Researcher: A phenylalanine on a helix, with acidic residues close by, marks this site on a carrier domain-containing protein from Myxococcaceae. The target sequence is: MDADAKFDEKVLSLLTATLPGPLKQTRITPELSLRKDLGIDSLGVAAFVFRLEDAFGIEIGDLVLAIDVARLDTVGDVLEVSRQIVARARATQGE

The starting binder is a nanobody, numbered sequentially along its chain: EVQLVESGGGLVQAGGSLRLSCVASGITIGDHVMAWYRQPPGNERDWVATIVDDMTRYADSVKGRFTVSRDNAKNTLYLQMNSLEPEDTATYYCWDVGNNIWGQGTLVTVSS

Predicted starting complex, target first:
């Protein structure tokens, strides 16, 4: 088991928590659209980021406000941004 | 057109409390990421608090003293400020993050 697969699994579980009730059992793949396939809007993305903070023990302050949620389209985008957020937050906090 | 109007600012003694309001029009406030910022005299705007659904986050300097909330029926965002300190003196702004719309601000002055 590699660390990237464990990271992705954790992120996808957090993303599932933001899904509307009818969609919570949806199989999530990287090509799925957040809005069109999963019903996740900008509010859902912000909620996801707060859950990411809790799950990884990071505090990103107002960084969530700098995320351009209109440019996040797919689950793959979420995975990539999540890697960047966690890496940046740990580098800053761990100096 | 989206407008945010803050009110509730004023002069208060240290240790006192104030409740700020931000009334929104043109949006349904519960569908948006909302934040409070403040700008102390002669300084840049500083983040105070963010609310997403029922989740809240606070700057370290205000944790335990300030509470952000909203009333969707009144389309209004609130900031309850307790145990105020002179360092809390600032113009307070609400912000609709998704639309990048700011209110005009309300001045809070905390005297020692």
């Amino acid at each position: 088991m590699d660390a990237d697969a464990k990271f992705d699994e954790k992120v996808l579980s957090l993303l599932t928590a933001t899904l509307p009730g009818p969609l919570k059992q949806t199989r999530i793949t990287p090509e799925l659209s957040l809005r069109k396939d999963l019903g996740i809007d900008s509010l859902g993305v912000a909620a996801f980021v707060f859950r990411l903070e809790d799950a990884f023990g990071i505090e990103i302050g107002d960084l969530v406000l700098a995320i351009d949620v209109a440019r996040l389209d797919t689950v793959g985008d979420v995975l990539e941004v999540s890697r960047q957020i966690v890496a940046r937050a740990r580098a800053t906090q761990g100096e | 057109e989206v407008q945010l109007v803050e009110s509730g600012g004023g002069l208060v003694q240290a240790g006192g409390s104030l409740r700020l309001s931000c009334v929104a029009s043109g949006i349904t406030i519960g569908d948006h990421v909302m934040a409070w910022y403040r700008q102390p005299p002669g300084n840049e705007r500083d983040w105070v608090a963010t609310i997403v659904d029922d989740m809240t986050r606070y700057a370290d300097s205000v944790k335990g003293r300030f509470t952000v909330s909203r009333d969707n029926a009144k389309n209004t965002l609130y900031l309850q400020m307790n145990s105020l300190e002179p360092e809390d003196t600032a113009t307070y702004y609400c912000w609709d993050v998704g639309n990048n719309i700011w209110g005009q601000g309300t001045l809070v002055t905390v005297s020692s």

How do they meet?

Modeller: The binder's CDR2 loop lies against that residue, target Phe50, while its framework and CDR3 cover target Leu65. All structures and binding effects here are computational estimates, which only experiments could confirm.

Researcher: Round one combines Gly30Gln and Val33Leu in CDR1 with Arg57Gln in CDR2. What happens?

Modeller: Predicted affinity is far lower, and no reliable pose emerges. Binder Arg57 packs against target Phe50, hydrogen-bonds to its backbone and forms salt bridges with target Glu53 and Asp54. Glutamine lacks that charge, a plausible cause, but the changes near target Leu43 at binder positions 30 and 33 may contribute.

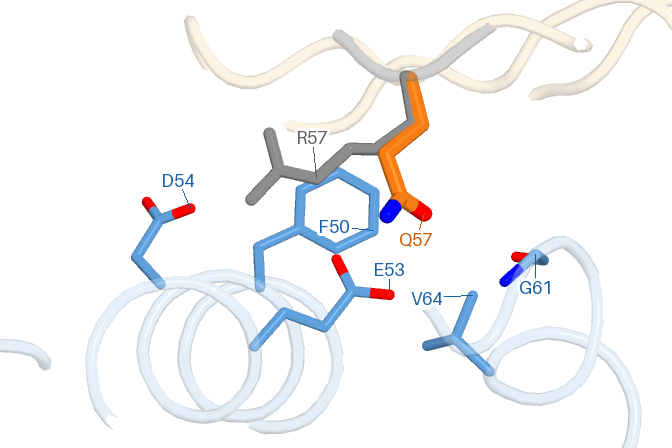
Arg57Gln overlaid on the earlier pose near Phe50, Glu53 and Asp54, with the old side chain gray, the new orange and target residues blue. Only one of the repeated predictions is pictured each time, with dashes for its possible hydrogen bonds; some don't hold up in repeat predictions, and the text doesn't count them.

Researcher: What about Val52Leu, Thr56Arg and Arg57Ser, all in CDR2?

Modeller: The set is predicted to be strongly deleterious, leaving the binding mode uncertain. Binder Val52 sits against target Ala46, Ala47 and Phe50, where leucine may not fit. Binder Thr56 only grazes Phe50, and an arginine there evidently does not rescue a design lacking Arg57.

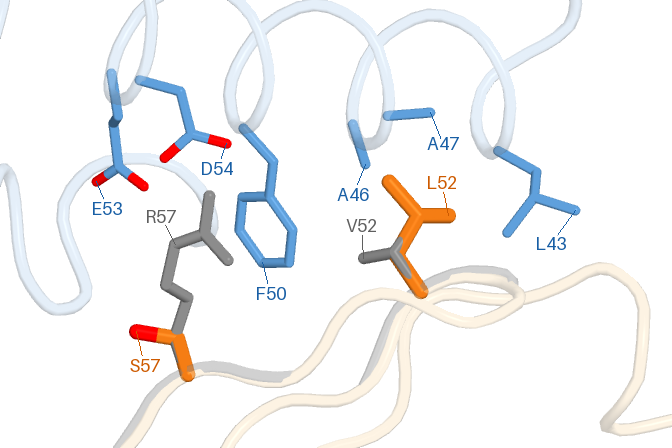
Val52Leu and Arg57Ser overlaid on the earlier pose, near target Ala46, Ala47, Phe50, Glu53 and Asp54.

Researcher: And Asp53Lys alone, in the same loop?

Modeller: Predicted affinity drops sharply, with no dependable pose. Binder Asp53 only brushes target Leu43 and Ala47. Lysine's charge may suit that nonpolar patch poorly, but aspartate is charged too, so the contacts do not explain the drop.

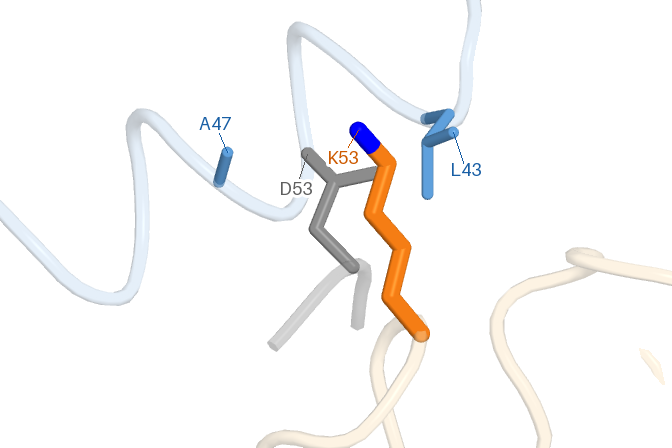
Asp53Lys beside target Leu43 and Ala47.

Researcher: How does Val33Ile fare together with Asp53Leu?

Modeller: The pair is predicted to be beneficial and becomes the incumbent. Binder Val33 packs on target Leu43, and the slightly larger isoleucine also reaches Ser42 and Ala46. Binder Leu53 rests against Leu43, replacing a glancing charged contact with a hydrophobic one. Fuller coverage of this helix probably helps, though the credit cannot be divided.

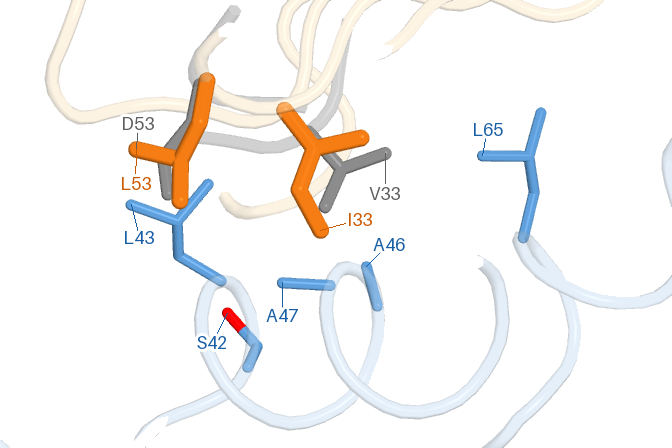
Val33Ile and Asp53Leu near target Ser42, Leu43, Ala46 and Ala47.

Researcher: What comes of Ala35Tyr in CDR1 with Arg57Lys?

Modeller: Predicted affinity is much lower than the incumbent's, and the pose is unresolved. Binder Ala35 lightly touches target Leu65, where a tyrosine could crowd the interface. Lysine keeps the positive charge but lacks arginine's flat guanidinium group, which can stack and hydrogen-bond at once. Either could be responsible.

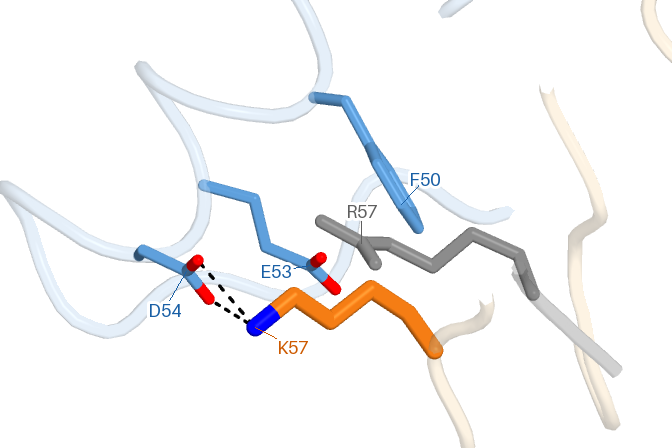
Arg57Lys near target Phe50, Glu53 and Asp54.

Researcher: What of Gly30Gln and Asp31Tyr in CDR1, plus Thr50Ile in CDR2?

Modeller: Predicted affinity is higher, so all three are carried forward. Binder Thr50 packs only on target Phe50, whereas isoleucine also meets Asp62 and Leu65, linking the site's hydrophobic patches. Binder position 30 has no steady contact either way, and 31 still just skims target Leu43. Ile50 is thus the likeliest contributor, though it is not isolated.

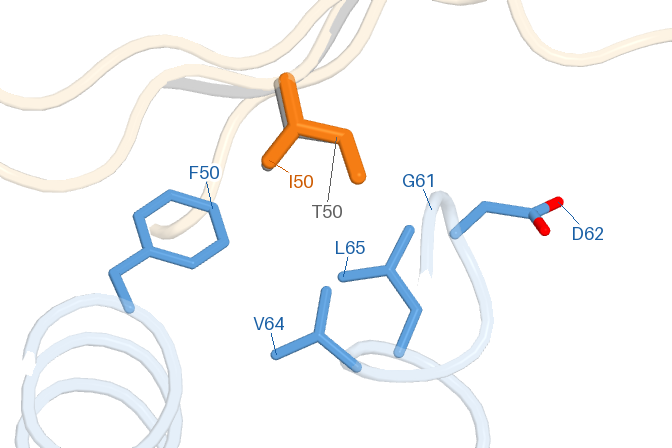
Thr50Ile among target Phe50, Asp62 and Leu65.

Researcher: How about Leu53Pro?

Modeller: It is predicted to be highly deleterious, with no credible pose. Proline removes the leucine side chain that packs on target Leu43, and its ring restricts the backbone, which may distort CDR2.

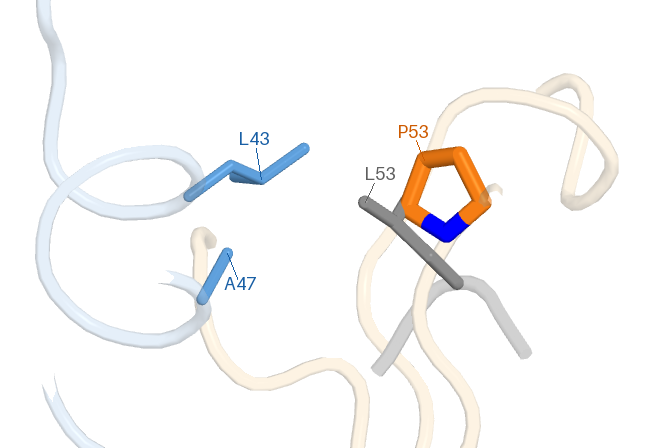
Leu53Pro beside target Leu43 and Ala47.

Researcher: And Tyr31Trp with Ile50Val?

Modeller: Predicted affinity is lower. Tryptophan grazes target Leu43 just as tyrosine does. Valine keeps target Leu65 but loses Phe50 and Asp62, and binder Tyr37, in the framework, loses its hydrogen bond to Asp62. The shorter side chain probably leaves this space underfilled.

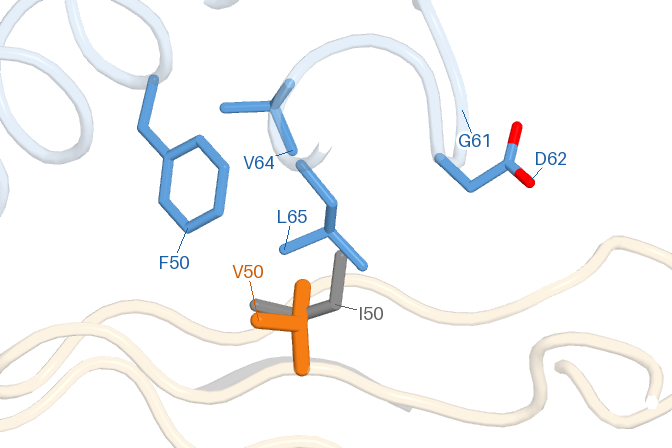
Ile50Val among target Phe50, Asp62 and Leu65.

Researcher: What does Arg57His do on its own?

Modeller: The prediction is strongly deleterious, and the binder finds no convincing placement. This isolates position 57. Histidine is shorter and mostly uncharged, so it presumably cannot hold target Phe50 while pairing with Glu53 and Asp54.

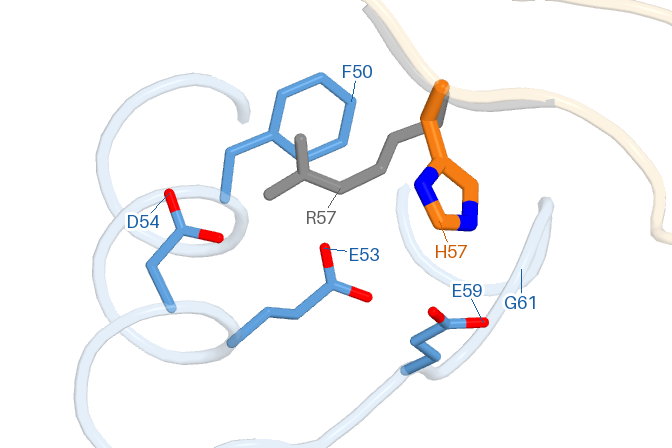
Arg57His overlaid on the earlier pose, near target Phe50, Glu53 and Asp54.

Researcher: And Val52Leu by itself?

Modeller: Predicted affinity falls steeply, without a trustworthy pose. Binder Val52 nestles against target Ala46, Ala47 and Phe50. Small alanines let a partner come close to the helix, so leucine's extra length probably pushes the loop away. This mutation could account for round two as well.

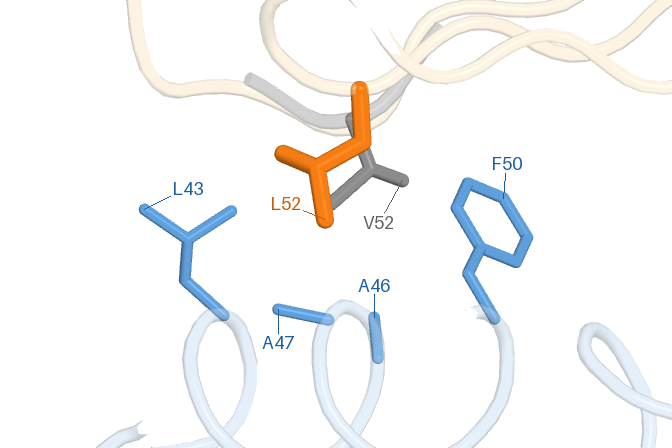
Val52Leu against target Ala46, Ala47 and Phe50.

Researcher: Over in CDR3, what follows from Val97Trp?

Modeller: It is predicted to be severely deleterious, and the pose becomes uncertain. Binder Val97 packs on target Leu65, as does binder Trp95. Another large indole ring probably cannot fit there.

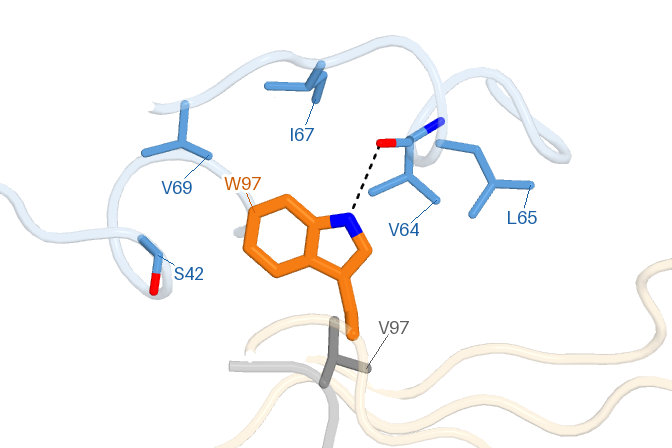
Val97Trp near target Val64, Leu65 and Ile67.

Researcher: Suppose Tyr31Phe, Leu53Pro and Arg57His come together?

Modeller: Predicted affinity is far lower, with no settled pose. The proline and histidine, which replace the binder's contacts with target Leu43 and the Phe50 region, are each damaging alone in the predictions. Little can be learned about binder Phe31.

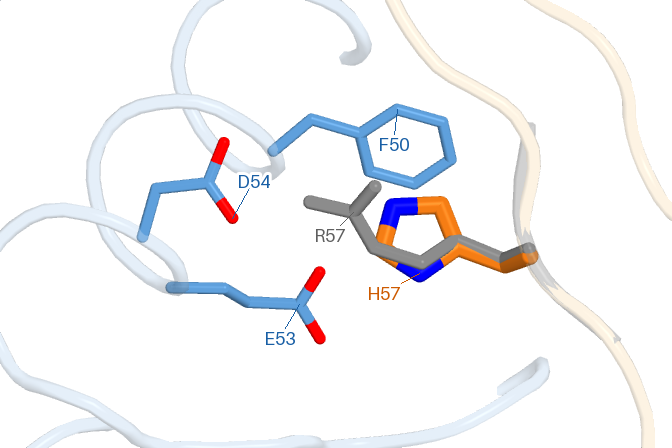
Arg57His overlaid on the earlier pose, beside target Phe50, Glu53 and Asp54.

Researcher: What about Tyr31Leu with Met55Phe in CDR2?

Modeller: These are predicted to be very deleterious, giving no reliable complex. Binder Met55 lies across target Ala47, Phe50 and Arg51, and a rigid ring may not follow that surface as flexible methionine does. Binder Tyr31 hardly meets target Leu43, so suspicion falls on position 55, without proof.

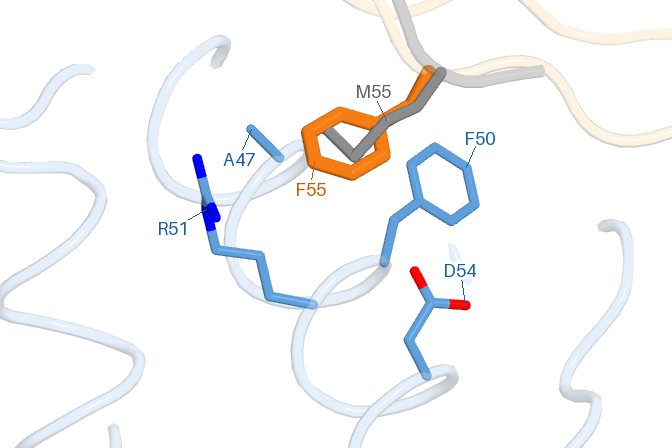
Met55Phe near target Ala47, Phe50 and Arg51.

Researcher: How does Ile50Phe compare?

Modeller: Predicted affinity is much lower. The ring retains isoleucine's contacts with target Phe50, Asp62 and Leu65 and adds Val64, so the contacts alone do not explain it. It may fit only with strain, and touching more of the target need not mean fitting better.

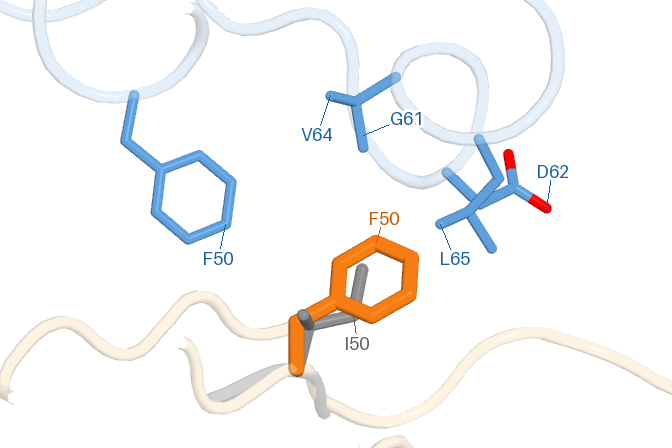
Ile50Phe among target Phe50, Asp62, Val64 and Leu65.

Researcher: And Gly98Asn in CDR3?

Modeller: This is predicted to be beneficial and joins the incumbent. Glycine makes no lasting target contact, whereas asparagine hydrogen-bonds to target Ser42. A small amide suits a serine hydroxyl, and that bond plausibly explains the gain.

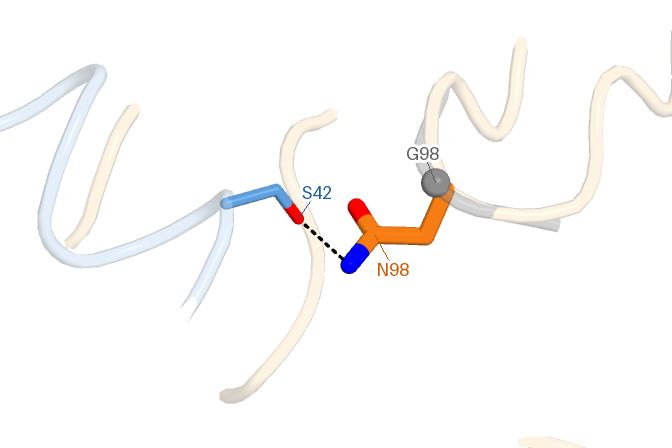
Gly98Asn beside target Ser42.

Researcher: What is the effect of Ile33Thr?

Modeller: Predicted affinity is sharply lower, with no clear pose. Binder Ile33 covers target Ser42, Leu43 and Ala46. Threonine is also branched but is smaller and polar, so it probably sacrifices hydrophobic packing. The original valine is about its size and supports a pose, which points to the hydroxyl.

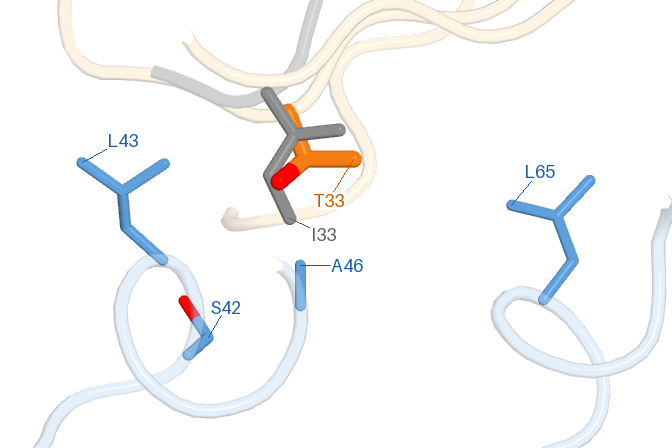
Ile33Thr near target Ser42, Leu43 and Ala46.

Researcher: And Leu53Tyr paired with Arg57Val?

Modeller: The combination is predicted to be strongly deleterious and lacks a dependable pose. Valine cannot form the salt bridges to target Glu53 and Asp54, which may be explanation enough. Whether tyrosine could replace leucine against target Leu43 stays open.

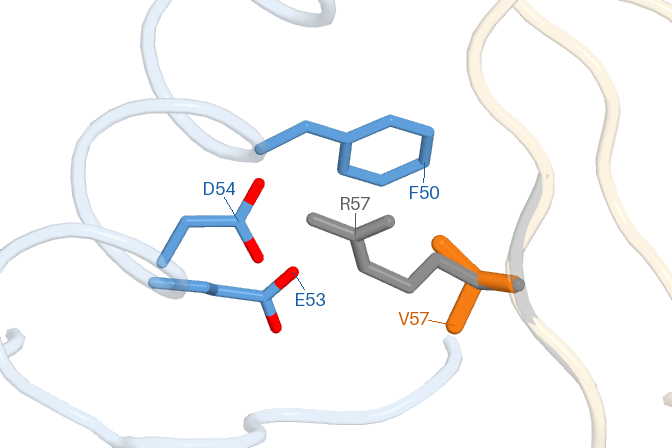
Arg57Val overlaid on the earlier pose, near target Phe50, Glu53 and Asp54.

Researcher: What happens with Tyr31Asn, Val52Leu and Leu53Arg?

Modeller: Predicted affinity is far lower, and the placement is unresolved. In the incumbent, binder Val52 packs on target Leu43, Ala46, Ala47 and Phe50, and leucine there is already unfavorable alone. Arginine also brings charge beside Leu43, while binder position 31 is peripheral. Their shares cannot be separated.

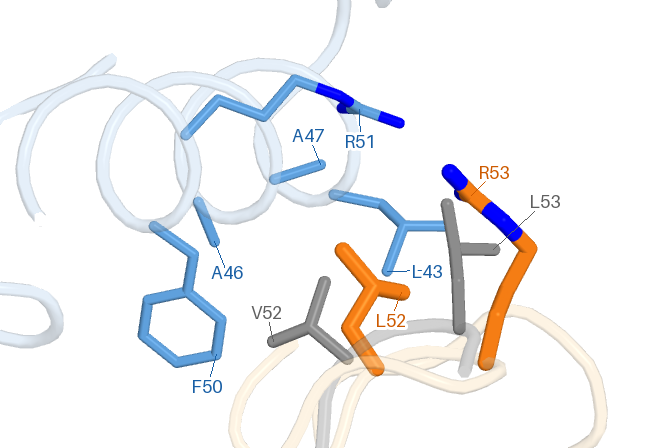
Val52Leu and Leu53Arg overlaid on the earlier pose, near target Leu43, Ala47, Phe50 and Arg51.

Researcher: Which design is best overall?

Modeller: The one carrying Gly30Gln, Asp31Tyr, Val33Ile, Thr50Ile, Asp53Leu and Gly98Asn. Its predicted affinity is much higher than the starting design's, although confidence in the interface is only moderate. Its sequence is: EVQLVESGGGLVQAGGSLRLSCVASGITIQYHIMAWYRQPPGNERDWVAIIVLDMTRYADSVKGRFTVSRDNAKNTLYLQMNSLEPEDTATYYCWDVNNNIWGQGTLVTVSS

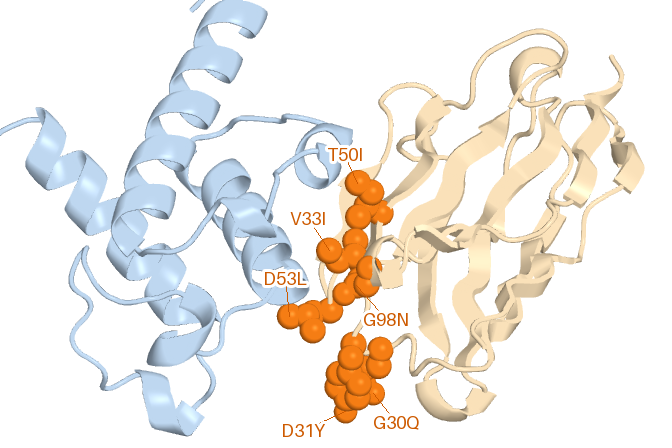
The final complex, with the target pale blue, the binder pale orange and side chains that differ from the start as orange spheres.

Researcher: So what does this target want from a binder?

Modeller: The predictions favor closely fitted aliphatic side chains with well-placed polar partners. On the binder, that means Ile33 and Leu53 against target Leu43, compact Val52 against the alanines and Phe50, flexible Met55 beside it, and Ile50 spanning Phe50 and Leu65. Binder Trp95, Val97 and Tyr37 also cover Leu65, while Trp47 rests on target Gly61 and Asp62.

Among polar contacts, they favor binder Arg57 for the Phe50 backbone, Glu53 and Asp54, and binder Asn98 for target Ser42. Binder Tyr37 hydrogen-bonds to target Asp62, and binder Lys63 pairs with target Glu59, though these positions go untested, as does binder Asp60, whose like charge sits near Glu59.

The predictions argue against replacing binder Arg57, putting leucine at 52 or large rings at 50 and 97, placing threonine at 33, or using proline or lysine at 53. Shortening Ile50 and putting a ring at 55 also look unfavorable, though those mutations appear only alongside others.